# Fitting a minibinder to an exposed strand of PBN1

An exposed strand offers a binder backbone hydrogen bonds, but water can supply those too. The chemical problem is to replace that water while also covering nearby greasy side chains and accommodating charged ones. The site on protein PBN1 from Purpureocillium combined all these demands, and the binder was a 65-residue miniprotein.

Target sequence: MHNIATTLTALVALAVGSSASAVRRDPGTYVGAFQTYDVEGCSFMPMCTRKVYGADVVRPRCHSFGDDYVGSVSLTDVGDGCEFFIYTDAACTVGRTKAAVNTCNNADRWKSWGMECAPGHY

Starting binder: QVEEIMRILQERYKKNDEFRISRGLREVVRDFLENPEKYAKYGSAEELVDAIEEEYERRYRRRRR

Predicted complex (target, then binder):
């Protein structure tokens, strides 16, 4: 605590001063949540509900749904400065679709997802 | 009613901040909710979820014992 020079840290870190919000770069910071369904329409109950954290933004940047059959996805929450994308291939390259909060996104099969956040928002 | 059952399931099947259930369990939940006579005798949502889990085990896991 006291050896971090909290009172003057932003001043001294001019080379790092462009990241005055860098204190928020924490892999444990909550950045959103989504639900997956094995049918279209986000109907009945999800097969999976997942919270997304700062670590998931870059470690890895692309997350496969693996063997899950995912016919629809609902983004239930997203942090400021973050956007949630889903894809129809397993490597986040095809069918890139930005999810809106509380909107159901249908596909024949979603295969991967990624949360992308601007610098300083996690 | 249904919301309370979902809350209990989310508490019981949460692992590392991820809720996940099998398709078999989801089918048993649907069967109970679509047949209200099956759950009219239960006094609480917790008892109903217990019954759902027992039915799931009977359908999918009994041969493992």
């Amino acid at each position: 605590m006291h050896n971090i020079a909290t009172t003057l840290t932003a001043l001294v870190a001019l080379a790092v001063g462009s990241s005055a919000s860098a204190v928020r770069r924490d892999p444990g910071t909550y950045v959103g949540a989504f639900q997956t369904y094995d049918v279209e329409g986000c109907s009945f109950m999800p097969m999976c509900t997942r919270k997304v954290y700062g670590a998931d933004v870059v470690r890895p940047r692309c997350h496969s749904f693996g063997d899950d059959y995912v016919g629809s996805v609902s983004l239930t929450d997203v942090g400021d400065g973050c956007e949630f994308f889903i894809y129809t291939d397993a490597a986040c390259t095809v069918g890139r679709t930005k999810a809106a909060v509380n909107t159901c996104n249908n596909a024949d099969r979603w295969k991967s997802w990624g949360m992308e956040c601007a610098p300083g928002h996690y | 009613q249904v919301e309370e059952i979902m809350r209990i399931l989310q508490e019981r099947y949460k692992k590392n901040d991820e809720f996940r259930i099998s398709r078999g369990l989801r089918e048993v939940v649907r069967d109970f909710l679509e047949n209200p006579e099956k759950y009219a005798k239960y006094g609480s949502a917790e008892e109903l979820v217990d019954a759902i889990e027992e039915e799931y085990e009977r359908r999918y896991r009994r041969r493992r014992r």

All structures and effects here were computed, with each outcome resting on how a structure predictor rated the interface, and none was measured.

At the start, the binder's first two helices met the target's hydrophobic loop at F44 and M45. The binder loop between those helices ran along the target strand, forming backbone hydrogen bonds to M47 and T49. Binder R20 and R26 formed salt bridges with target D68 and D38, respectively. Each step mutated the best design so far, the incumbent, and was compared with it.

## Step 1: I21V + S22P

In the binder loop, I21 packed against target M45 and shared a backbone hydrogen bond with M47, which S22 only grazed. The pair gave a predicted loss, and no reliable pose emerged. Valine offers less surface and proline restricts the backbone, so either could have unsettled the loop.

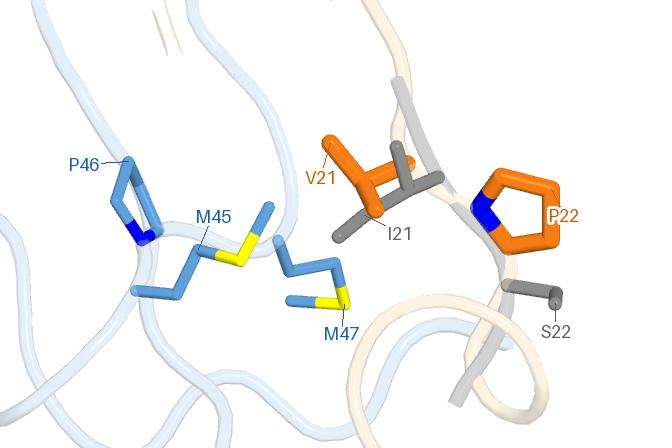
I21V + S22P near target M45, P46 and M47, with old side chains in gray, new ones in orange and target residues in blue. These views use one predicted model apiece and draw its polar contacts as dashes; the text counts only contacts that most of the models share.

## Step 2: E18K + R30Y

Loop residue E18 lay against target C48, and R30 in helix 2 against target F44. A predicted loss followed, with the binder's placement uncertain. Reversing the charge at position 18 may have been unfavorable near the target's R50 and K51, though the tyrosine could also have been responsible.

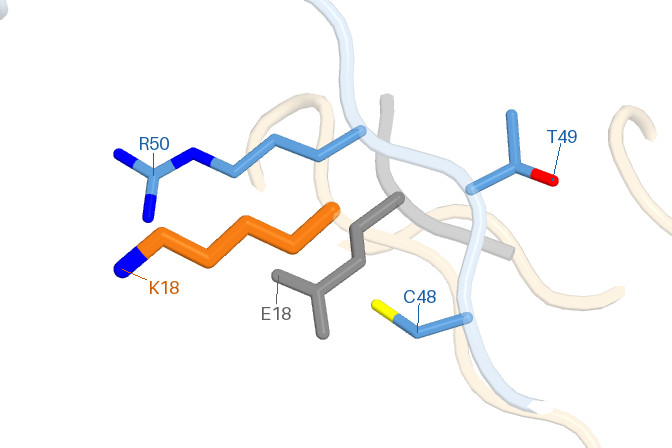
E18K beside target C48, T49 and R50.

## Step 3: R20M + I21N

R20 rested on target C48 and paired with D68, while I21 covered target M45. This too was a predicted loss, without a dependable pose. Methionine cannot form a salt bridge, and asparagine is a polar partner for a greasy surface. The starting design remained the incumbent.

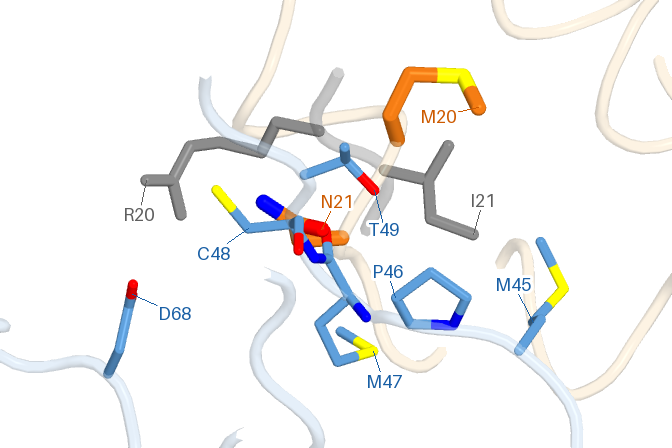
R20M + I21N laid onto the earlier design's pose, with the target's M45 to T49 and D68.

## Step 4: V2L + I21P

V2 in helix 1 had no steady target contact, whereas I21 touched target M45 and hydrogen-bonded to the M47 backbone. The result was a large predicted gain, making this the incumbent.

L2 now reached target F44. P21 still packed on M45, but the bond to M47 was gone, as expected for a residue with no backbone NH. Binder D17 gained a backbone bond to target K51 and packing on Y53, and E18 met target R50, although F19 gave up its packing on T49. Leucine's longer reach and a stiffer loop were both plausible causes.

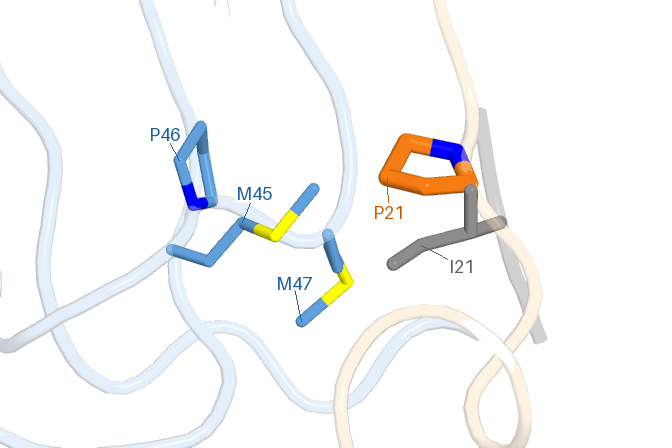
I21P with target M45, P46 and M47.

## Step 5: N16G + F19W

In the loop, N16 made no lasting target contact, while F19 packed on target M45 and bonded to the T49 backbone. The prediction was essentially unchanged, so the incumbent stayed. G16 remained out of contact, and W19 did what phenylalanine had done, suggesting room for a larger ring. Binder K14 no longer sat close to the like-charged target K51, without evident benefit.

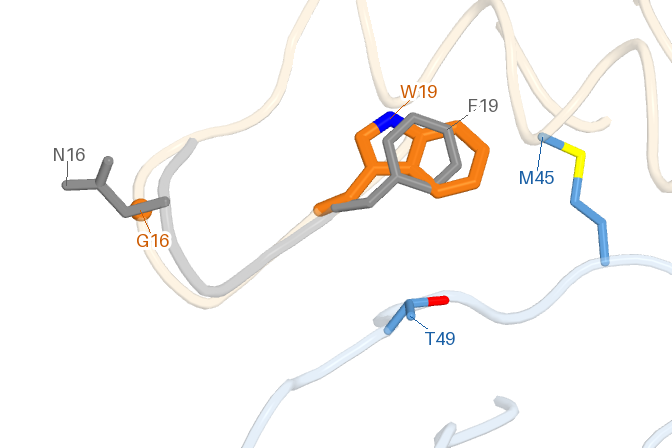
N16G + F19W, shown with target M45 and T49.

## Step 6: L2V + L9F

Both mutations fell in helix 1, where L2 packed on target F44 and L9 just brushed M45. Together they produced a large predicted loss. Yet V2 touched both F44 and M45, and F9 packed on M45. The contacts did not explain the loss, a reminder that touching more of the target need not mean fitting it better.

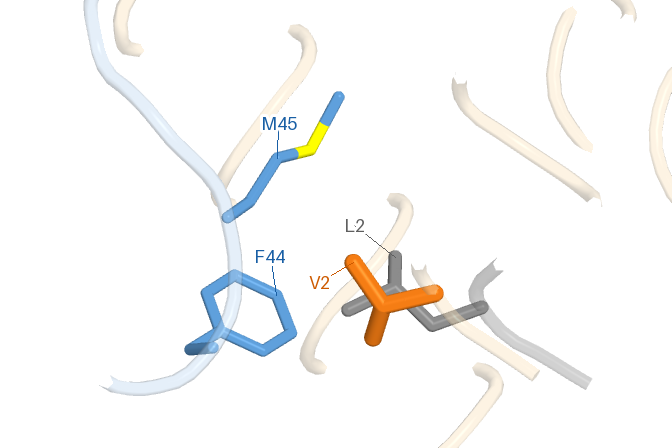
L2V next to target F44 and M45.

## Step 7: D17E + R30W

Binder D17 bonded to the target's K51 backbone and lay against K51 and Y53, while R30 leaned on target F44. The predicted loss was large, and the complex could not be modelled with confidence. Glutamate kept the charge but extended its reach, and tryptophan put a rigid ring in place of a flexible chain. Either might have fitted poorly.

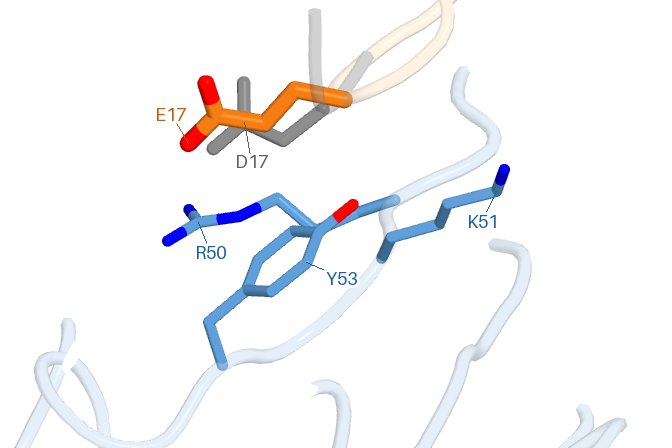
D17E alongside target R50, K51 and Y53.

## Step 8: R20I + L33F

R20 supplied the salt bridge to target D68 and packed on C48, and L33 in helix 2 touched target F44. Replacing them brought a large predicted loss and no trustworthy pose. As in step 3, position 20 could no longer pair with D68, although crowding by phenylalanine was another possibility.

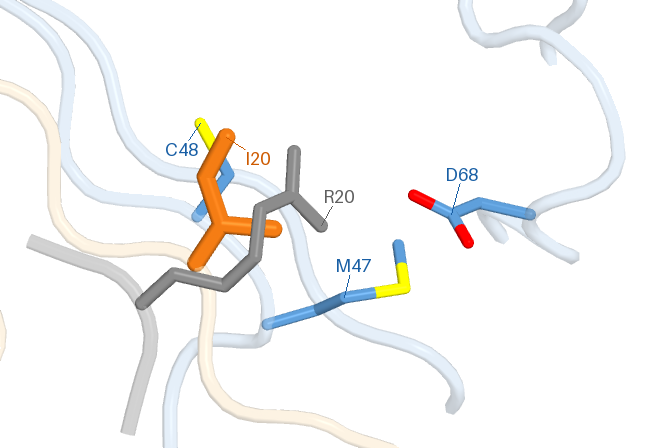
R20I near target M47, C48 and D68.

## Step 9: L2A + E18N + R30L

Binder L2 and R30 both touched target F44, and E18 lay against target C48 and R50. The combination registered a large predicted loss, leaving the binding mode unresolved. All three side chains became shorter, which may have uncovered F44 and loosened the loop's fit along the strand.

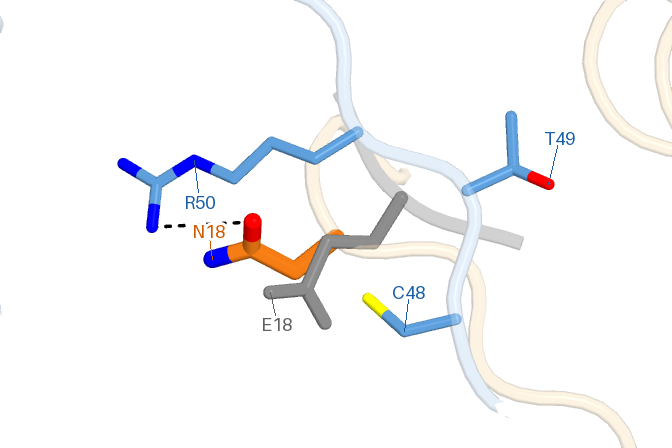
E18N with target C48, T49 and R50.

## Step 10: L2I + E18A

Here too the starting contacts were L2 on target F44 and E18 on target C48 and R50. Another large predicted loss resulted. I2 still packed on F44, but A18 lost glutamate's contacts and only skimmed target T49. That made the truncation the more visible suspect, although isoleucine's different branching could also have mattered.

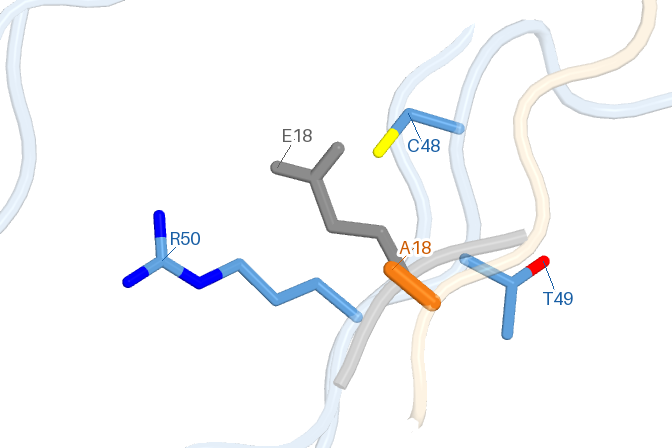
E18A beside target C48, T49 and R50.

## Step 11: R20L + R26N

R20 paired with target D68 and touched C48. In helix 2, R26 paired with target D38 and lay across M45 and M47. Mutating both caused a large predicted loss, with no convincing placement. Arginine offers a long chain for packing and a charged tip for an acid, and neither replacement could probably do both jobs.

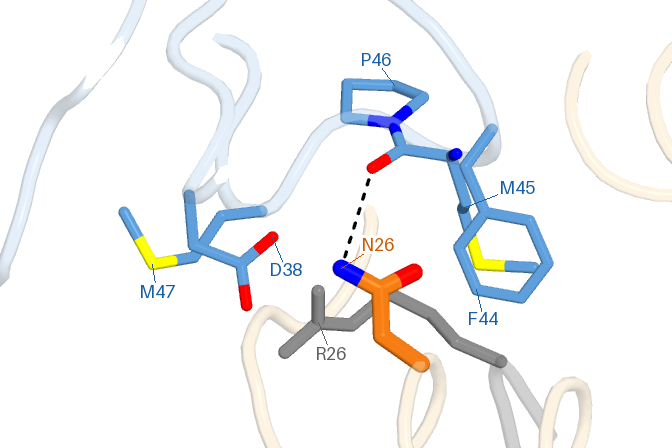
R26N with target D38 and F44 to M47.

## Step 12: D17G + F19W + Y39L

D17 touched target K51 and Y53, and F19 touched target M45, with backbone bonds to K51 and T49, respectively. Binder Y39 in helix 3 had no steady target contact. This set delivered a predicted gain and became the incumbent.

G17 kept the backbone bond without the side-chain packing, W19 kept its bond and added packing on T49, and L39 stayed clear of the target. Elsewhere, binder L2 reached target M45 and Q10 hydrogen-bonded to T49, while E18 left R50. Glycine's flexibility may have let the loop settle. F19W had been part of a neutral pair in step 5, so the credit could not simply go to the larger ring.

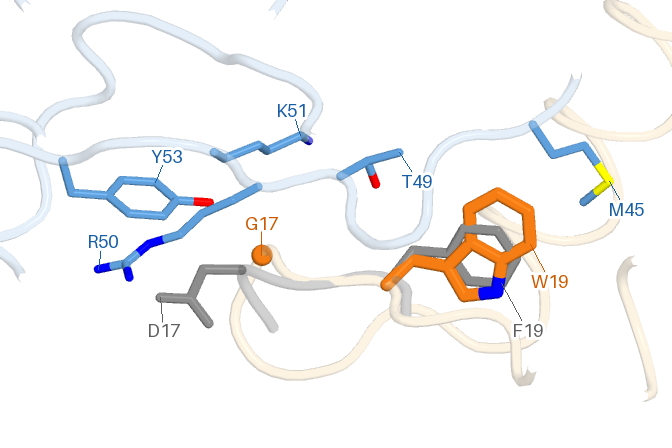
D17G + F19W along target M45, T49, R50, K51 and Y53.

## Step 13: G17D + V29L

G17 held the backbone bond to target K51, and V29 in helix 2 packed against target F44 and M45. The outcome was a large predicted loss with an uncertain pose. Aspartate had been compatible with earlier incumbents, so crowding by leucine seemed plausible, though the pair did not isolate it.

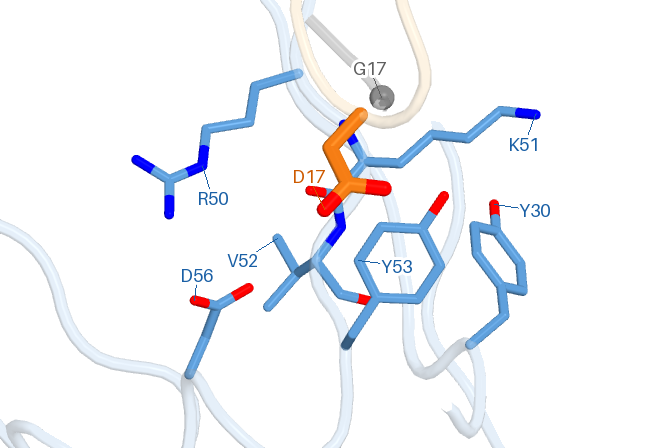
G17D laid onto the earlier design's pose, near target R50, K51, V52 and Y53.

## Step 14: M6S + V29E

M6 in helix 1 covered target M45 and P46, while V29 met target F44 and M45. These mutations led to a large predicted loss, and no firm pose was found. A small hydroxyl and a carboxylate were probably poor substitutes against this nonpolar patch, since polar groups pay a price for leaving water.

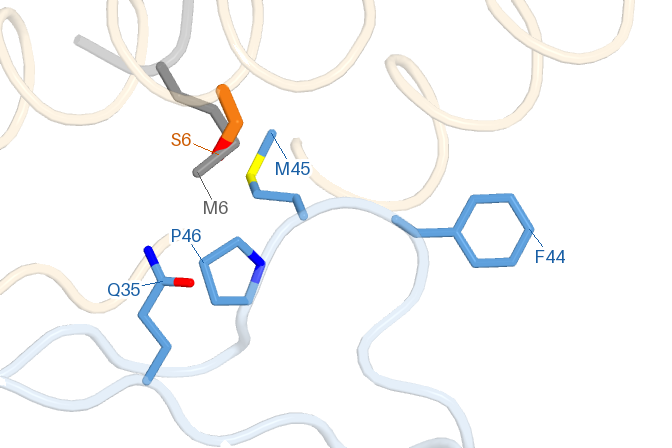
M6S near target Q35, F44, M45 and P46.

## Step 15: L2V + M6E

On one face of helix 1, L2 contacted target F44 and M45, and M6 contacted M45 and P46. The predicted loss was again large, with no reliable arrangement of the complex. Shortening one side chain and charging the other likely weakened the hydrophobic cover.

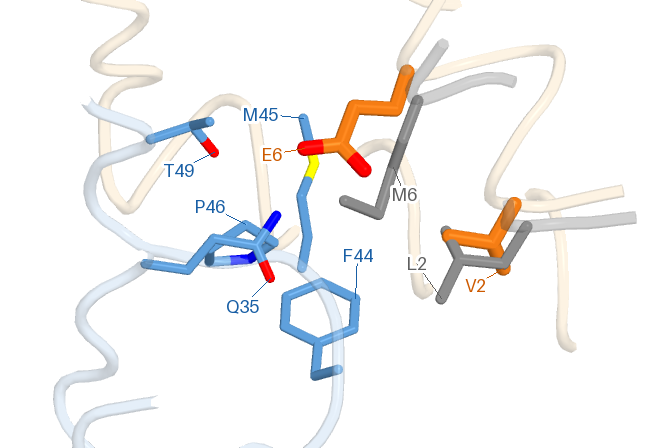
L2V + M6E facing target F44, M45 and P46, with Q35 and T49 also drawn.

## Step 16: Q10E + Y60E

Q10 in helix 1 hydrogen-bonded to target T49, while Y60 in helix 4 made no steady target contact. A predicted gain made this variant the incumbent.

E10 kept the hydrogen bond, E60 stayed off the interface, and binder P21 added packing on target M47. A carboxylate may have accepted the threonine's hydrogen bond better, or extra negative charge may have suited the target's nearby basic residues. No new salt bridge appeared to support the latter idea.

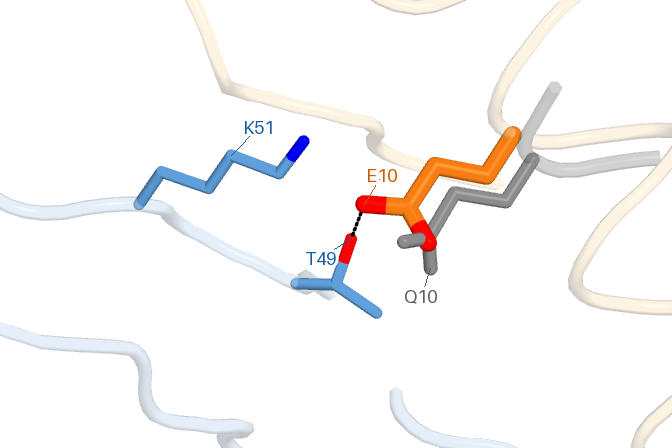
Q10E with target T49 and K51.

## Step 17: G17D + W19Y

G17 and W19 made backbone bonds to target K51 and T49, respectively, and W19 also packed on M45. The pair came out as a predicted loss.

Both backbone bonds survived, D17 touched target Y53, and binder E18 gained packing and a salt bridge with target R50. However, Y19 no longer packed on M45, L2 also left M45, and P21 left M47. The new contacts apparently did not make up for poorer coverage of the target's methionines.

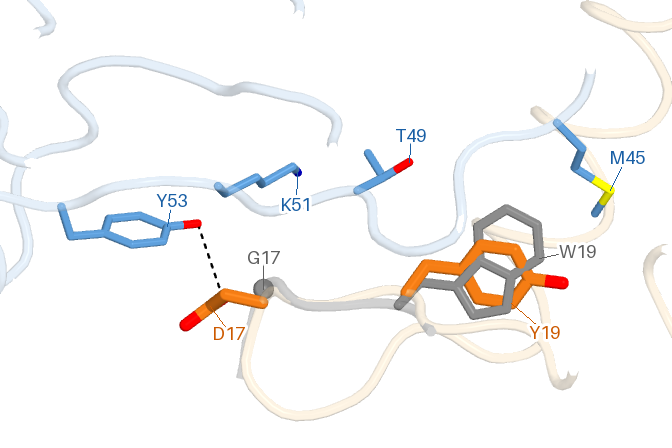
G17D + W19Y, shown with target M45, T49, K51 and Y53.

## Step 18: L2Q + M6Q + V29L

Binder L2, M6 and V29 converged on target M45, with L2 and V29 also touching F44, and M6 touching P46. Changing them together meant a large predicted loss and an undetermined pose. Glutamine has the length but ends in a polar amide, which probably suited this patch badly. Leucine at position 29 may have added crowding.

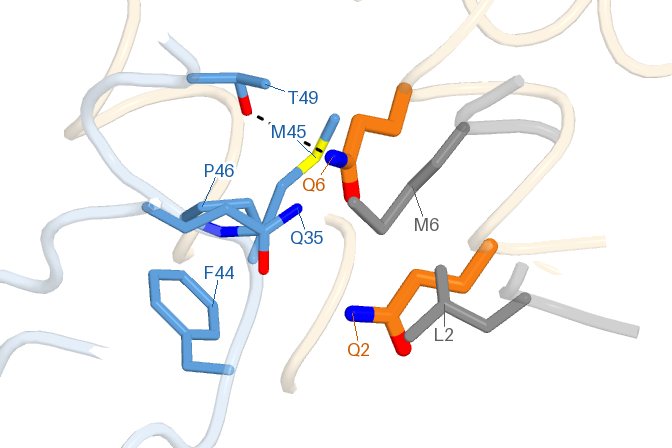
L2Q + M6Q near target Q35, F44, M45, P46 and T49.

## Step 19: E10S + R26L

E10 hydrogen-bonded to target T49, and R26 bridged to target D38 while packing on M45 and M47. The variant showed a large predicted loss and could not be placed confidently. Serine may have been too short to reach T49, and leucine could offer D38 no charge.

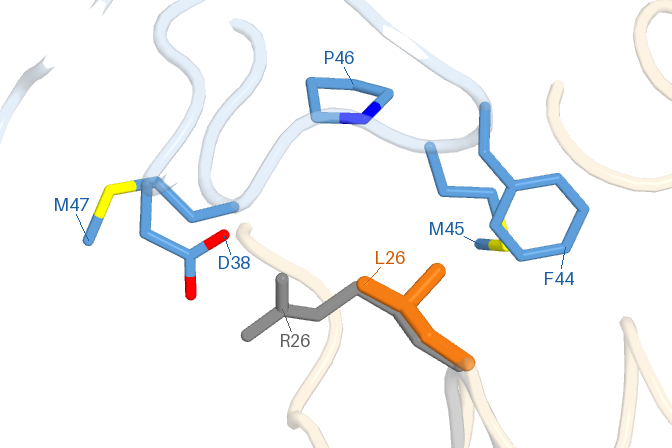
R26L laid onto the earlier design's pose, with target D38 and F44 to M47.

## The resulting design

The best design came from step 16 and carried V2L + Q10E + D17G + F19W + I21P + Y39L + Y60E. It showed a large predicted gain over the start, with a confidently modelled interface.

Final binder: QLEEIMRILEERYKKNGEWRPSRGLREVVRDFLENPEKLAKYGSAEELVDAIEEEYERRERRRRR

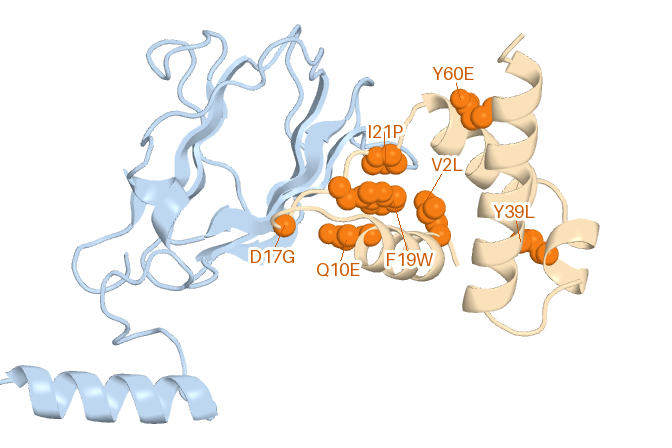
The whole final complex, with the target in pale blue, the binder in pale orange and side chains that differ from the start as orange spheres.

## What the predictions favored

Because mutations always came in groups, each preference was an inference. The clearest was for nonpolar cover of the target's F44, M45 and P46, supplied by binder L2, M6, W19, P21 and V29, with R30 also against F44. Polar replacements at positions 2, 6, 21 and 29 appeared only in losing variants. Size seemed to matter too, as every departure from L2 or V29 accompanied a predicted loss.

Along the strand, the predictions favored backbone pairing of binder positions 17 and 19 with target K51 and T49. Glycine sufficed at 17, while 19 suited an aromatic ring that reached M45. Glutamate was preferred at 10, bonding to target T49, and at 18, lying against C48. Arginines at 20 and 26 combined packing with salt bridges to target D68 and D38.

The changes to avoid, on these predictions, were removing those arginines, shortening E18 or reversing its charge, and trading close hydrophobic packing around target M45 for contacts farther along the strand.